# Mutating a minibinder against YerC/YecD

The target is the bacterial TrpR-related protein YerC/YecD.

Target sequence: MQLSSRKLNKNIEKQVFGLLYQVVNDLKSEDEVTTVMNDILSQTEKLAVAKRLAIAMFLDKGRSYDNIRETLKVSSATIASVQEMIGNPGFQLALRKVKAEEWADQWGEKISNLFKSIKLS

Starting minibinder: SLEEGKEFIEELKRELEKFRKNESEYRRILKKLIRVLKNTARENGNEKAERQLQDLEERLEDADLEEIEEIAREFLSIMLQMVKELMQ

Predicted structure:
């Protein structure tokens, strides 16, 4: 049983999270996402969320803890926390989205290189 | 060689099929590839290909999956045409 003076009522907590998920789901452009996130989150909150995704990305690529700590300026404890959760459905879905963007970047570079190669022949 | 260009395009065609499951993802990655080829056409002075790719990019904005697949086929055809023109 929770004390009520400092914690949200369970029904209100559900509604508060529901509002967040509804708003995020309805954002339609990068501009809308950026504007809403910049206003409703502090810089510290945005950075914390972004770093967790970046840690997952580097871990998935096999980067060492030392490399991740130096590149992202995070603690080993934070890296270990993400490592424990990286197999969860939410992280895997996010990584799949990141990998699709990387796929497109790689193929874009391959296209450019193909045409450069043909011109040099 | 022309054969290498054709093999490249066939590989890209096969790889693009992976995105059939997610219409919005397919639209987004295809738009990025169209923009790269459009910039390549511009750099090569290929005004016809540049206009064709601009038209594809505009059609893609509201395309459903069936139209996205048609646009993808047209994109690959334009790329092949650009390869052939440079090999002349």
């Amino acid at each position: 049983m929770q004390l009520s003076s400092r914690k949200l009522n369970k029904n209100i907590e559900k509604q508060v999270f529901g509002l967040l998920y509804q708003v995020v789901n309805d954002l339609k452009s990068e501009d809308e996402v950026t504007t809403v996130m910049n206003d409703i989150l502090s810089q510290t909150e945005k950075l914390a969320v972004a770093k967790r995704l970046a840690i997952a990305m580097f871990l998935d690529k096999g980067r060492s803890y030392d490399n991740i700590r130096e590149t992202l300026k995070v603690s080993s404890a934070t890296i270990a926390s993400v490592q424990e959760m990286i197999g969860n459905p939410g992280f895997q879905l996010a990584l799949r989205k990141v990998k699709a963007e990387e796929w497109a970047d790689q193929w874009g570079e391959k296209i450019s290189n193909l045409f450069k190669s043909i011109k040099l022949s | 060689s022309l054969e290498e260009g054709k093999e490249f395009i066939e590989e890209l065609k096969r790889e693009l099929e992976k995105f059939r499951k997610n219409e919005s993802e397919y639209r987004r990655i295809l738009k990025k590839l169209i923009r790269v080829l459009k910039n390549t056409a511009r750099e090569n002075g290929n005004e016809k290909a540049e206009r064709q790719l601009q038209d594809l990019e505009e059609r893609l904005e509201d395309a459903d999956l069936e139209e996205i697949e048609e646009i993808a086929r047209e994109f690959l055809s334009i790329m092949l045409q650009m390869v052939k023109e440079l090999m002349q």

All structures and effects described here are computed predictions, plausible but untested by experiment.

## Trial 1: serine 24 to aspartate

What does an acidic side chain do at this spot in the binder's second helix?

Result: Predicted binding is stronger, and this design becomes the parent, the basis for further mutations. Neither Ser24 nor Asp24 touches the target steadily, so contacts do not explain the gain.

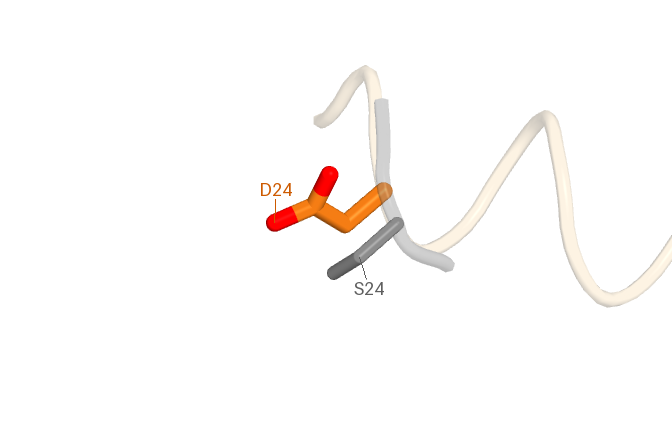
Serine 24 to aspartate, with the old side chain gray and the new one orange; target residues, blue in the close-ups, are too distant to appear. Only one of the repeated predictions is pictured each time, with dashes for its possible hydrogen bonds; the text follows the consensus of the predictions, so the two can differ.

## Trial 2: lysine 48 to arginine

Does exchanging positive side chains in the binder's third helix matter?

Result: Predicted binding is about the same, and the parent stays. The charge is preserved, and neither residue makes lasting contact with the target.

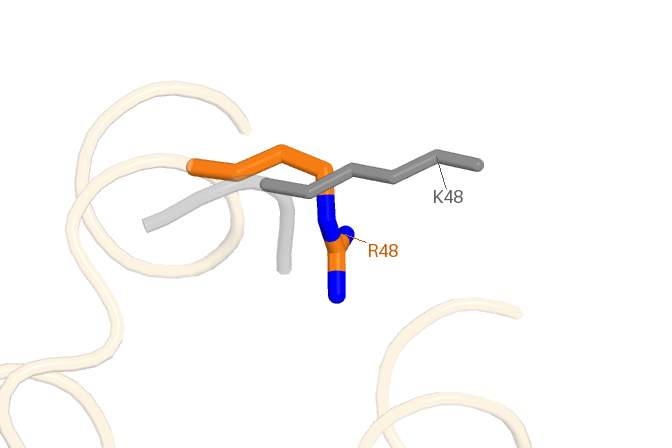
Lysine 48 to arginine, with no target residue close enough to draw.

## Trial 3: glutamate 11 to tryptophan, leucine 12 to isoleucine, leucine 16 to tryptophan

How does the binder's first helix respond to these mutations together?

Result: The modelled interaction gets far weaker, so all are dropped. In the parent, Glu11 rests against the target's Trp107, Leu16 against Trp103, and Leu12 against both. The mutant cannot be placed reliably on the target. Crowding by the added rings is plausible, but no single mutation can be blamed.

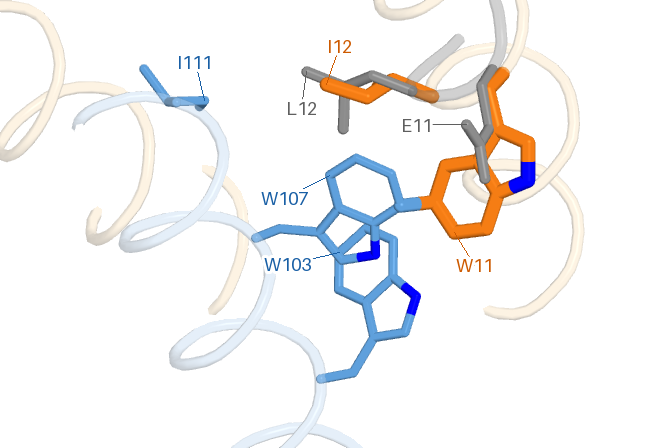
Glutamate 11 to tryptophan and leucine 12 to isoleucine, with target Trp103, Trp107 and Ile111.

## Trial 4: threonine 40 to isoleucine

What follows from making this second-helix position more hydrophobic?

Result: Predicted binding hardly changes, and the mutation is not kept. Thr40 lies against the target's Phe115, while Ile40 also reaches Ile111. The chemistry suits this nonpolar patch, yet brings no clear benefit.

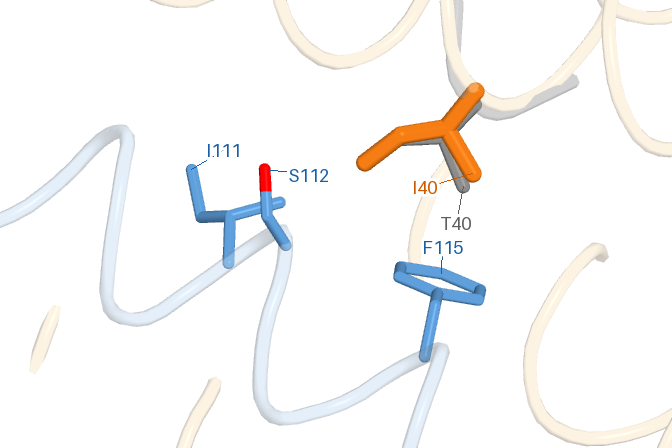
Threonine 40 to isoleucine, with target Ile111, Ser112 and Phe115.

## Trial 5: asparagine 44 to glutamine

What if the binder's amide sits on a longer side chain?

Result: The modelled interaction holds level, so Asn44 stays. Its hydrogen bond to the target's Lys119 disappears with Gln44, which only grazes Phe115. That bond seems to contribute little.

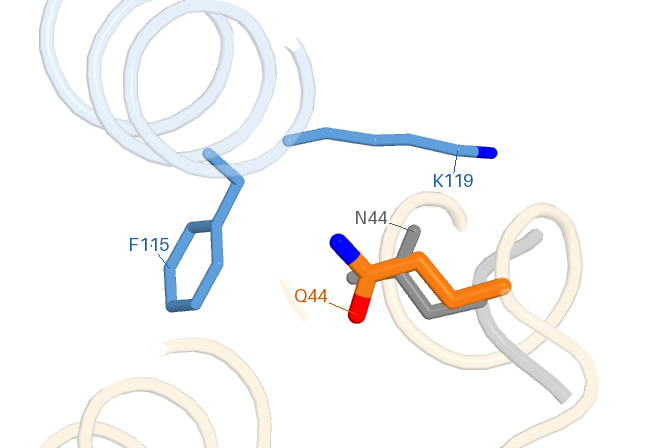
Asparagine 44 to glutamine, with target Phe115 and Lys119.

## Trial 6: glutamate 15 to tryptophan

How does an aromatic ring compare with a carboxylate here in the first helix?

Result: Predicted binding is weaker, and the parent keeps Glu15. Both residues touch the target's Trp103 and Trp107, but only glutamate hydrogen-bonds to Trp103. The binder's Leu12 and Leu16 also lose Trp103, and its Glu25 loses Ala100. The carboxylate may hold the target's indole ring where neighbouring side chains can pack around it.

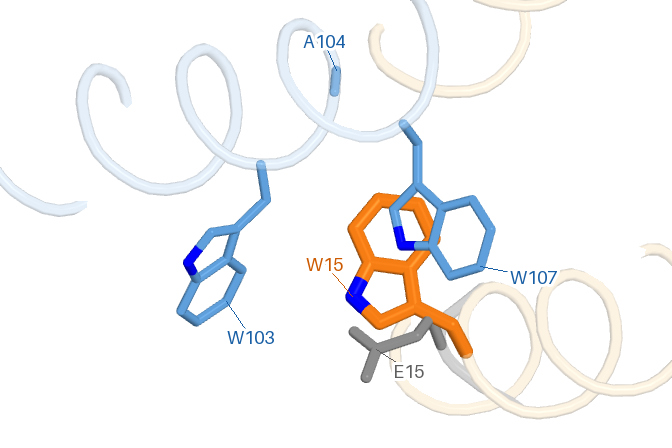
Glutamate 15 to tryptophan, with target Trp103, Ala104 and Trp107.

## Trial 7: asparagine 22 to tyrosine, isoleucine 29 to threonine, threonine 40 to isoleucine

What happens when a binder loop and the second helix change together?

Result: The modelled interaction gets stronger, and the triple mutant becomes the parent. In the loop, Tyr22 lies against the target's Arg96, which Asn22 only brushes; aromatic rings pair well with arginine's flat, charged end. Thr29 preserves isoleucine's contacts with target Ala100, Trp103 and Ala104, and Ile40 adds Ile111 to its Phe115 contact. The binder's Glu25 also gains a salt bridge to Lys97. Ile40 alone made no difference earlier, which points toward the other mutations or the combination.

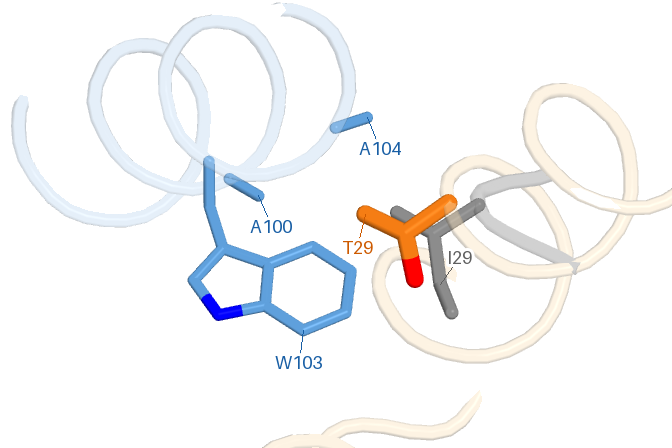
Isoleucine 29 to threonine, with target Ala100, Trp103 and Ala104.

## Trial 8: tyrosine 22 to aspartate

How does a negative charge fare in the loop beside the target's Arg96?

Result: Predicted binding weakens, so Tyr22 remains. Despite its complementary charge, Asp22 makes no steady target contact, perhaps because it is too short. The binder's Glu25 loses its salt bridge to Lys97, and a new contact between binder Leu86 and target Lys119 does not compensate.

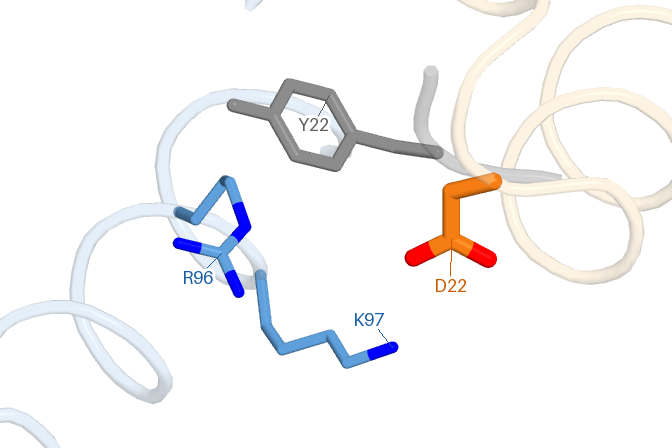
Tyrosine 22 to aspartate, with target Arg96 and Lys97.

## Trial 9: glutamate 15 to isoleucine, threonine 29 to methionine, valine 83 to methionine

What do these nonpolar replacements in separate binder helices do?

Result: The modelled interaction gets weaker, and none is kept. Ile15 still touches both target tryptophans but cannot hydrogen-bond to Trp103. Met29 loses target Ala100, while Met83 retains valine's contacts with Phe115 and Ile118. The binder's Leu12, Leu16 and Leu33 all lose Trp103, although its Lys18 gains that contact and Leu33 gains Ala104. The resemblance to trial 6 suggests that losing Glu15 matters, but the mutations are not separated here.

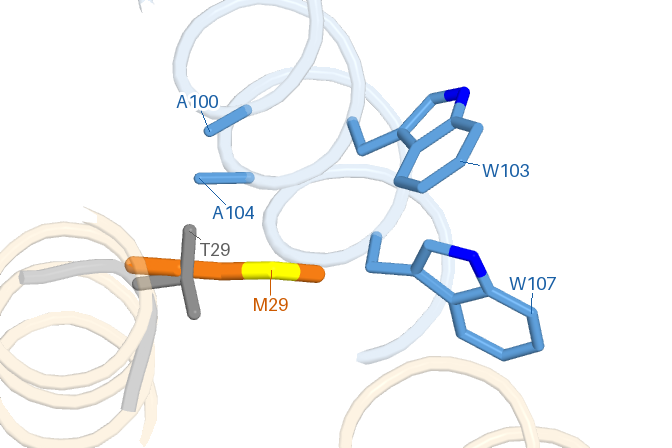
Threonine 29 to methionine, with target Ala100, Trp103, Ala104 and Trp107.

## Trial 10: lysine 48 to arginine

Does this mutation behave differently in the current parent?

Result: Again predicted binding is essentially unchanged, and Lys48 stays. Neither side chain engages the target.

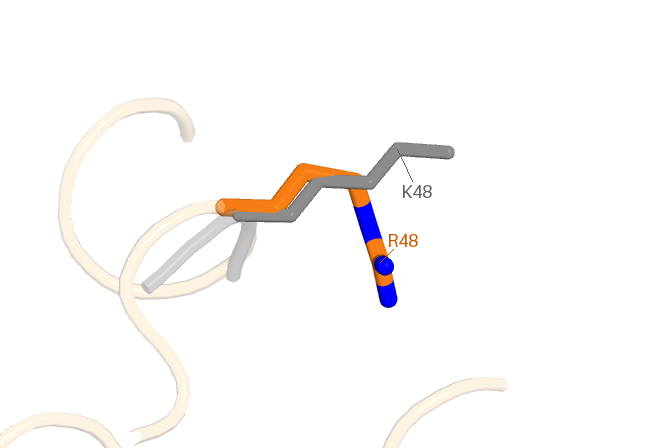
Lysine 48 to arginine, with no target residue near enough to show.

## Trial 11: asparagine 44 to leucine

What if the binder's amide gives way to a hydrocarbon of similar size?

Result: The modelled interaction is comparable, and the parent stands. Leu44 gives up the hydrogen bond to the target's Lys119, only skimming that residue and Phe115. The bond again looks dispensable.

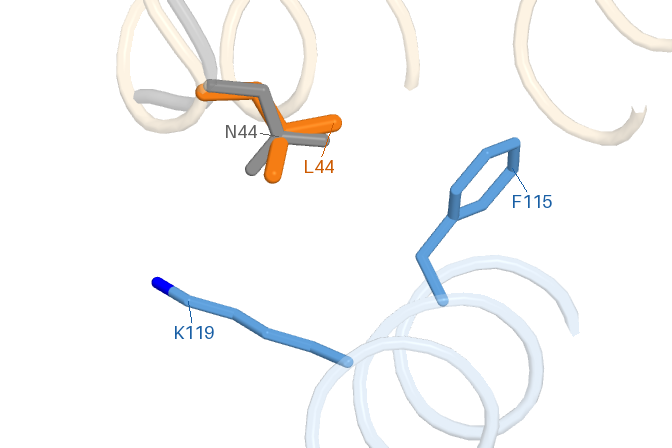
Asparagine 44 to leucine, with target Phe115 and Lys119.

## Trial 12: methionine 79 to phenylalanine

What does a rigid ring do in the binder's fourth helix?

Result: Predicted binding stays level, so Met79 is retained. Phe79 keeps methionine's contacts with the target's Ile111 and Phe115 and adds Leu114. Either hydrophobic side chain appears adequate.

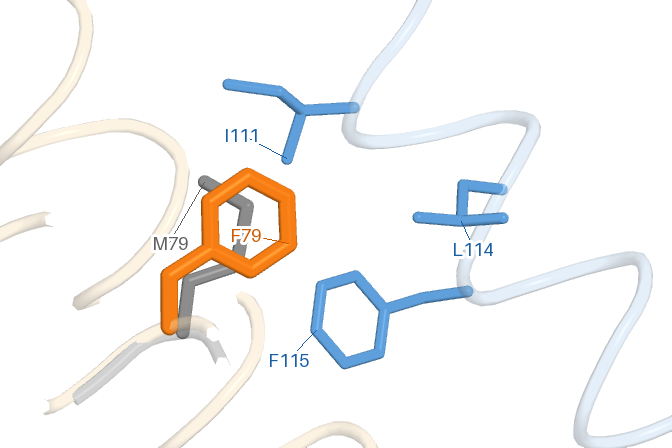
Methionine 79 to phenylalanine, with target Ile111, Leu114 and Phe115.

## Trial 13: leucine 12 to lysine

How does a positive charge fare at this first-helix position?

Result: Predicted binding is far weaker, and the mutation is discarded. Leu12 contacts both target tryptophans, whereas Lys12 keeps only Trp107 and comes near the target's positive Lys110. The binder's Phe8, Glu11 and Glu15 all lose Trp107, though its Phe75 gains it. Repulsion and the cost of burying a charge probably disrupt the packing.

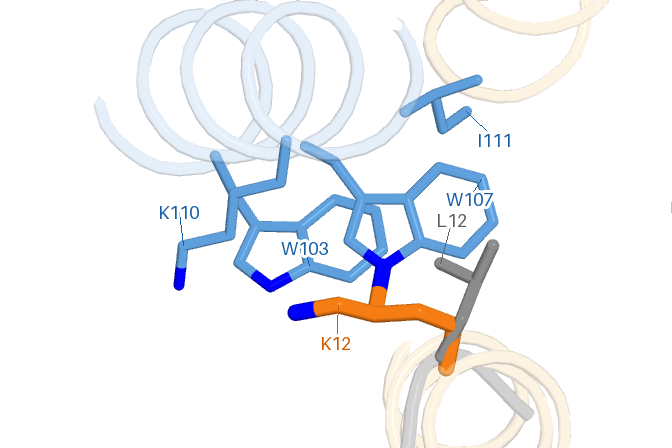
Leucine 12 to lysine, with target Trp103, Trp107, Lys110 and Ile111.

## Trial 14: valine 83 to phenylalanine

What comes of enlarging this fourth-helix side chain?

Result: The modelled interaction is much as before, and Val83 stays. Phe83 adds the target's Leu114 to the existing Phe115 and Ile118 contacts. There seems to be room for bulk, but little reward.

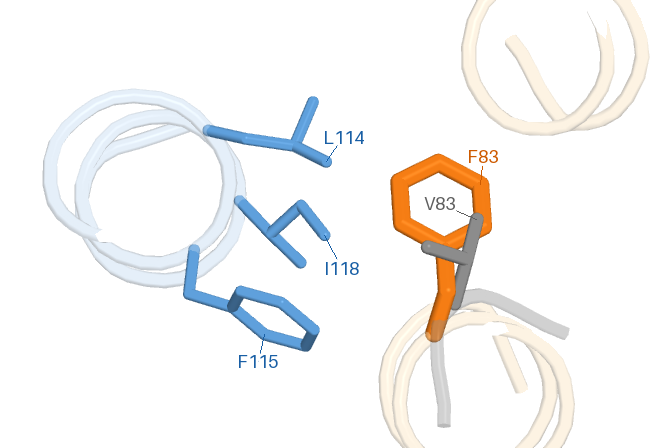
Valine 83 to phenylalanine, with target Leu114, Phe115 and Ile118.

## Trial 15: isoleucine 40 to glutamine

What does a polar amide do beside the target's Phe115?

Result: Predicted binding shows no real change, and the parent keeps Ile40. Gln40 still touches the target's Phe115 but loses Ile111. As in trial 4, that extra contact seems unimportant.

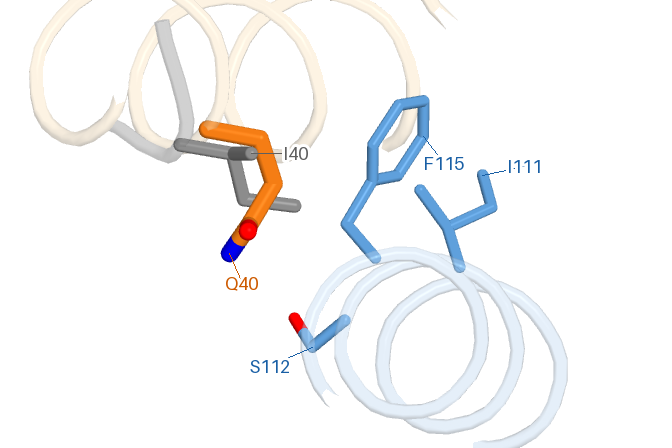
Isoleucine 40 to glutamine, with target Ile111, Ser112 and Phe115.

## Trial 16: asparagine 39 to arginine, leucine 76 to phenylalanine, glutamine 88 to alanine

Do these mutations in the binder's second helix, fourth helix and tail matter?

Result: The modelled interaction is about equal, and none is adopted. The original residues have no steady target contact, and among their replacements only Arg39 even grazes the target, at Ser112. The binder's Leu12 picks up target Ile111 without evident benefit.

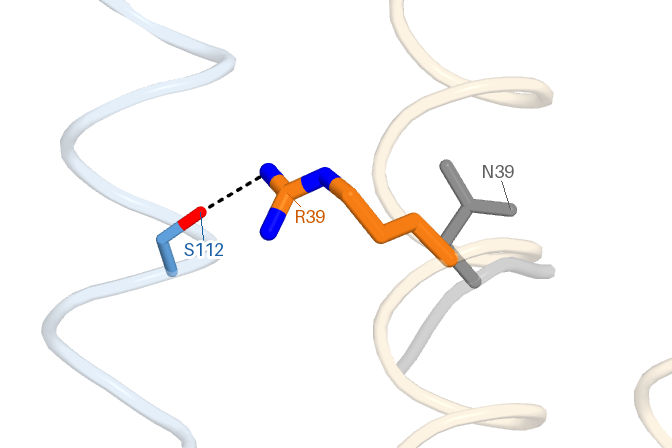
Asparagine 39 to arginine, with target Ser112.

## Trial 17: phenylalanine 8 to leucine, asparagine 44 to aspartate, methionine 82 to arginine

What is the joint effect of removing a ring and introducing charges?

Result: Predicted binding is similar, so the parent stands. In the first helix, Leu8 keeps the target's Trp107, Lys110 and Leu114 but loses Ile111, as does the binder's Ile40. Asp44 turns the hydrogen bond with target Lys119 into a salt bridge, and Arg82 rests on Phe115 as methionine does. Small gains and losses could be cancelling.

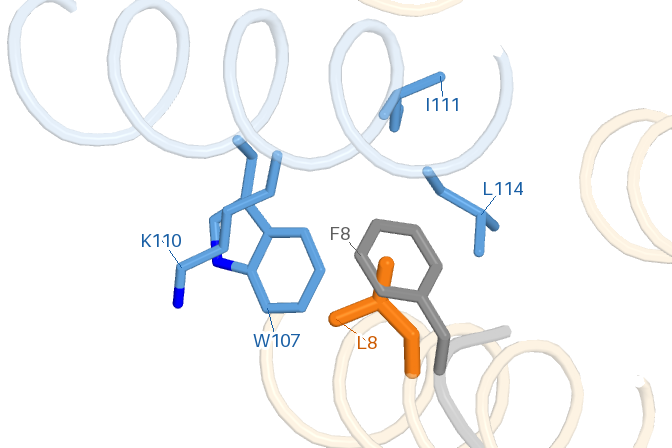
Phenylalanine 8 to leucine, with target Trp107, Lys110, Ile111 and Leu114.

## Trial 18: phenylalanine 8 to glutamate

What happens when an acid replaces this ring?

Result: The modelled interaction is about unchanged, and Phe8 remains. Glu8 loses the target's Ile111 and only brushes Trp107, Lys110 and Leu114, while the binder's Glu15 gains a hydrogen bond to Trp107. That bond may offset the loss, or the ring may matter less than its contacts suggest.

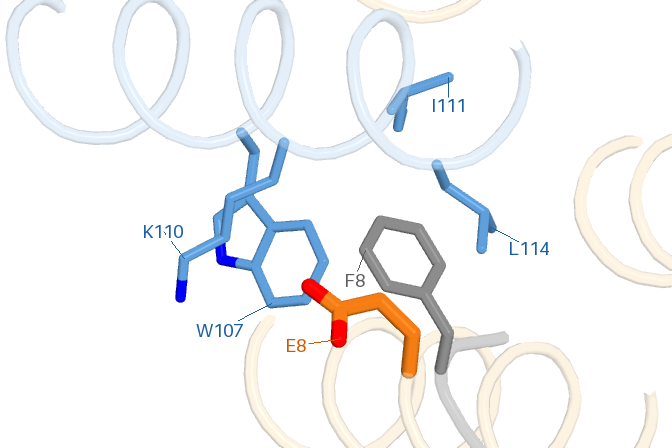
Phenylalanine 8 to glutamate, with target Trp107, Lys110, Ile111 and Leu114.

## The final design

The best design is the parent from trial 7, carrying Tyr22, Asp24, Thr29 and Ile40. Its predicted binding is far stronger than the starting design's, and its interface is modelled with confidence.

Final sequence: SLEEGKEFIEELKRELEKFRKYEDEYRRTLKKLIRVLKNIARENGNEKAERQLQDLEERLEDADLEEIEEIAREFLSIMLQMVKELMQ

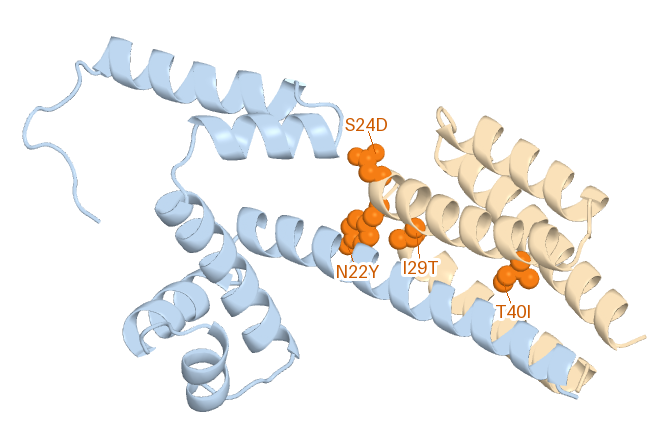
The final complex, with the target pale blue, the binder pale orange and the mutated side chains as orange spheres.

## What the target wants

The predictions favor close packing around the target's Trp103 and Trp107, with a nonpolar leucine at binder position 12 and a hydrogen-bonding glutamate at 15. Avoid lysine at 12, tryptophan at 15, and the combination of tryptophans at 11 and 16 with isoleucine at 12.

Beside the target's Arg96, they favor tyrosine over aspartate at binder position 22. The binder's Glu25 forms salt bridges with Arg96 and Lys97, Arg28 with Glu101, and Lys32 with Glu101 and Asp105, though these binder residues are never mutated. Threonine fits at 29, and aspartate is favored at 24 for reasons the contacts leave open.

The target's Ile111, Phe115 and Ile118 are covered by largely hydrophobic side chains from the binder's second and fourth helices, where larger rings at 79 or 83 bring no predicted gain. Binder positions 8, 40, 44 and 48 tolerate every replacement tried.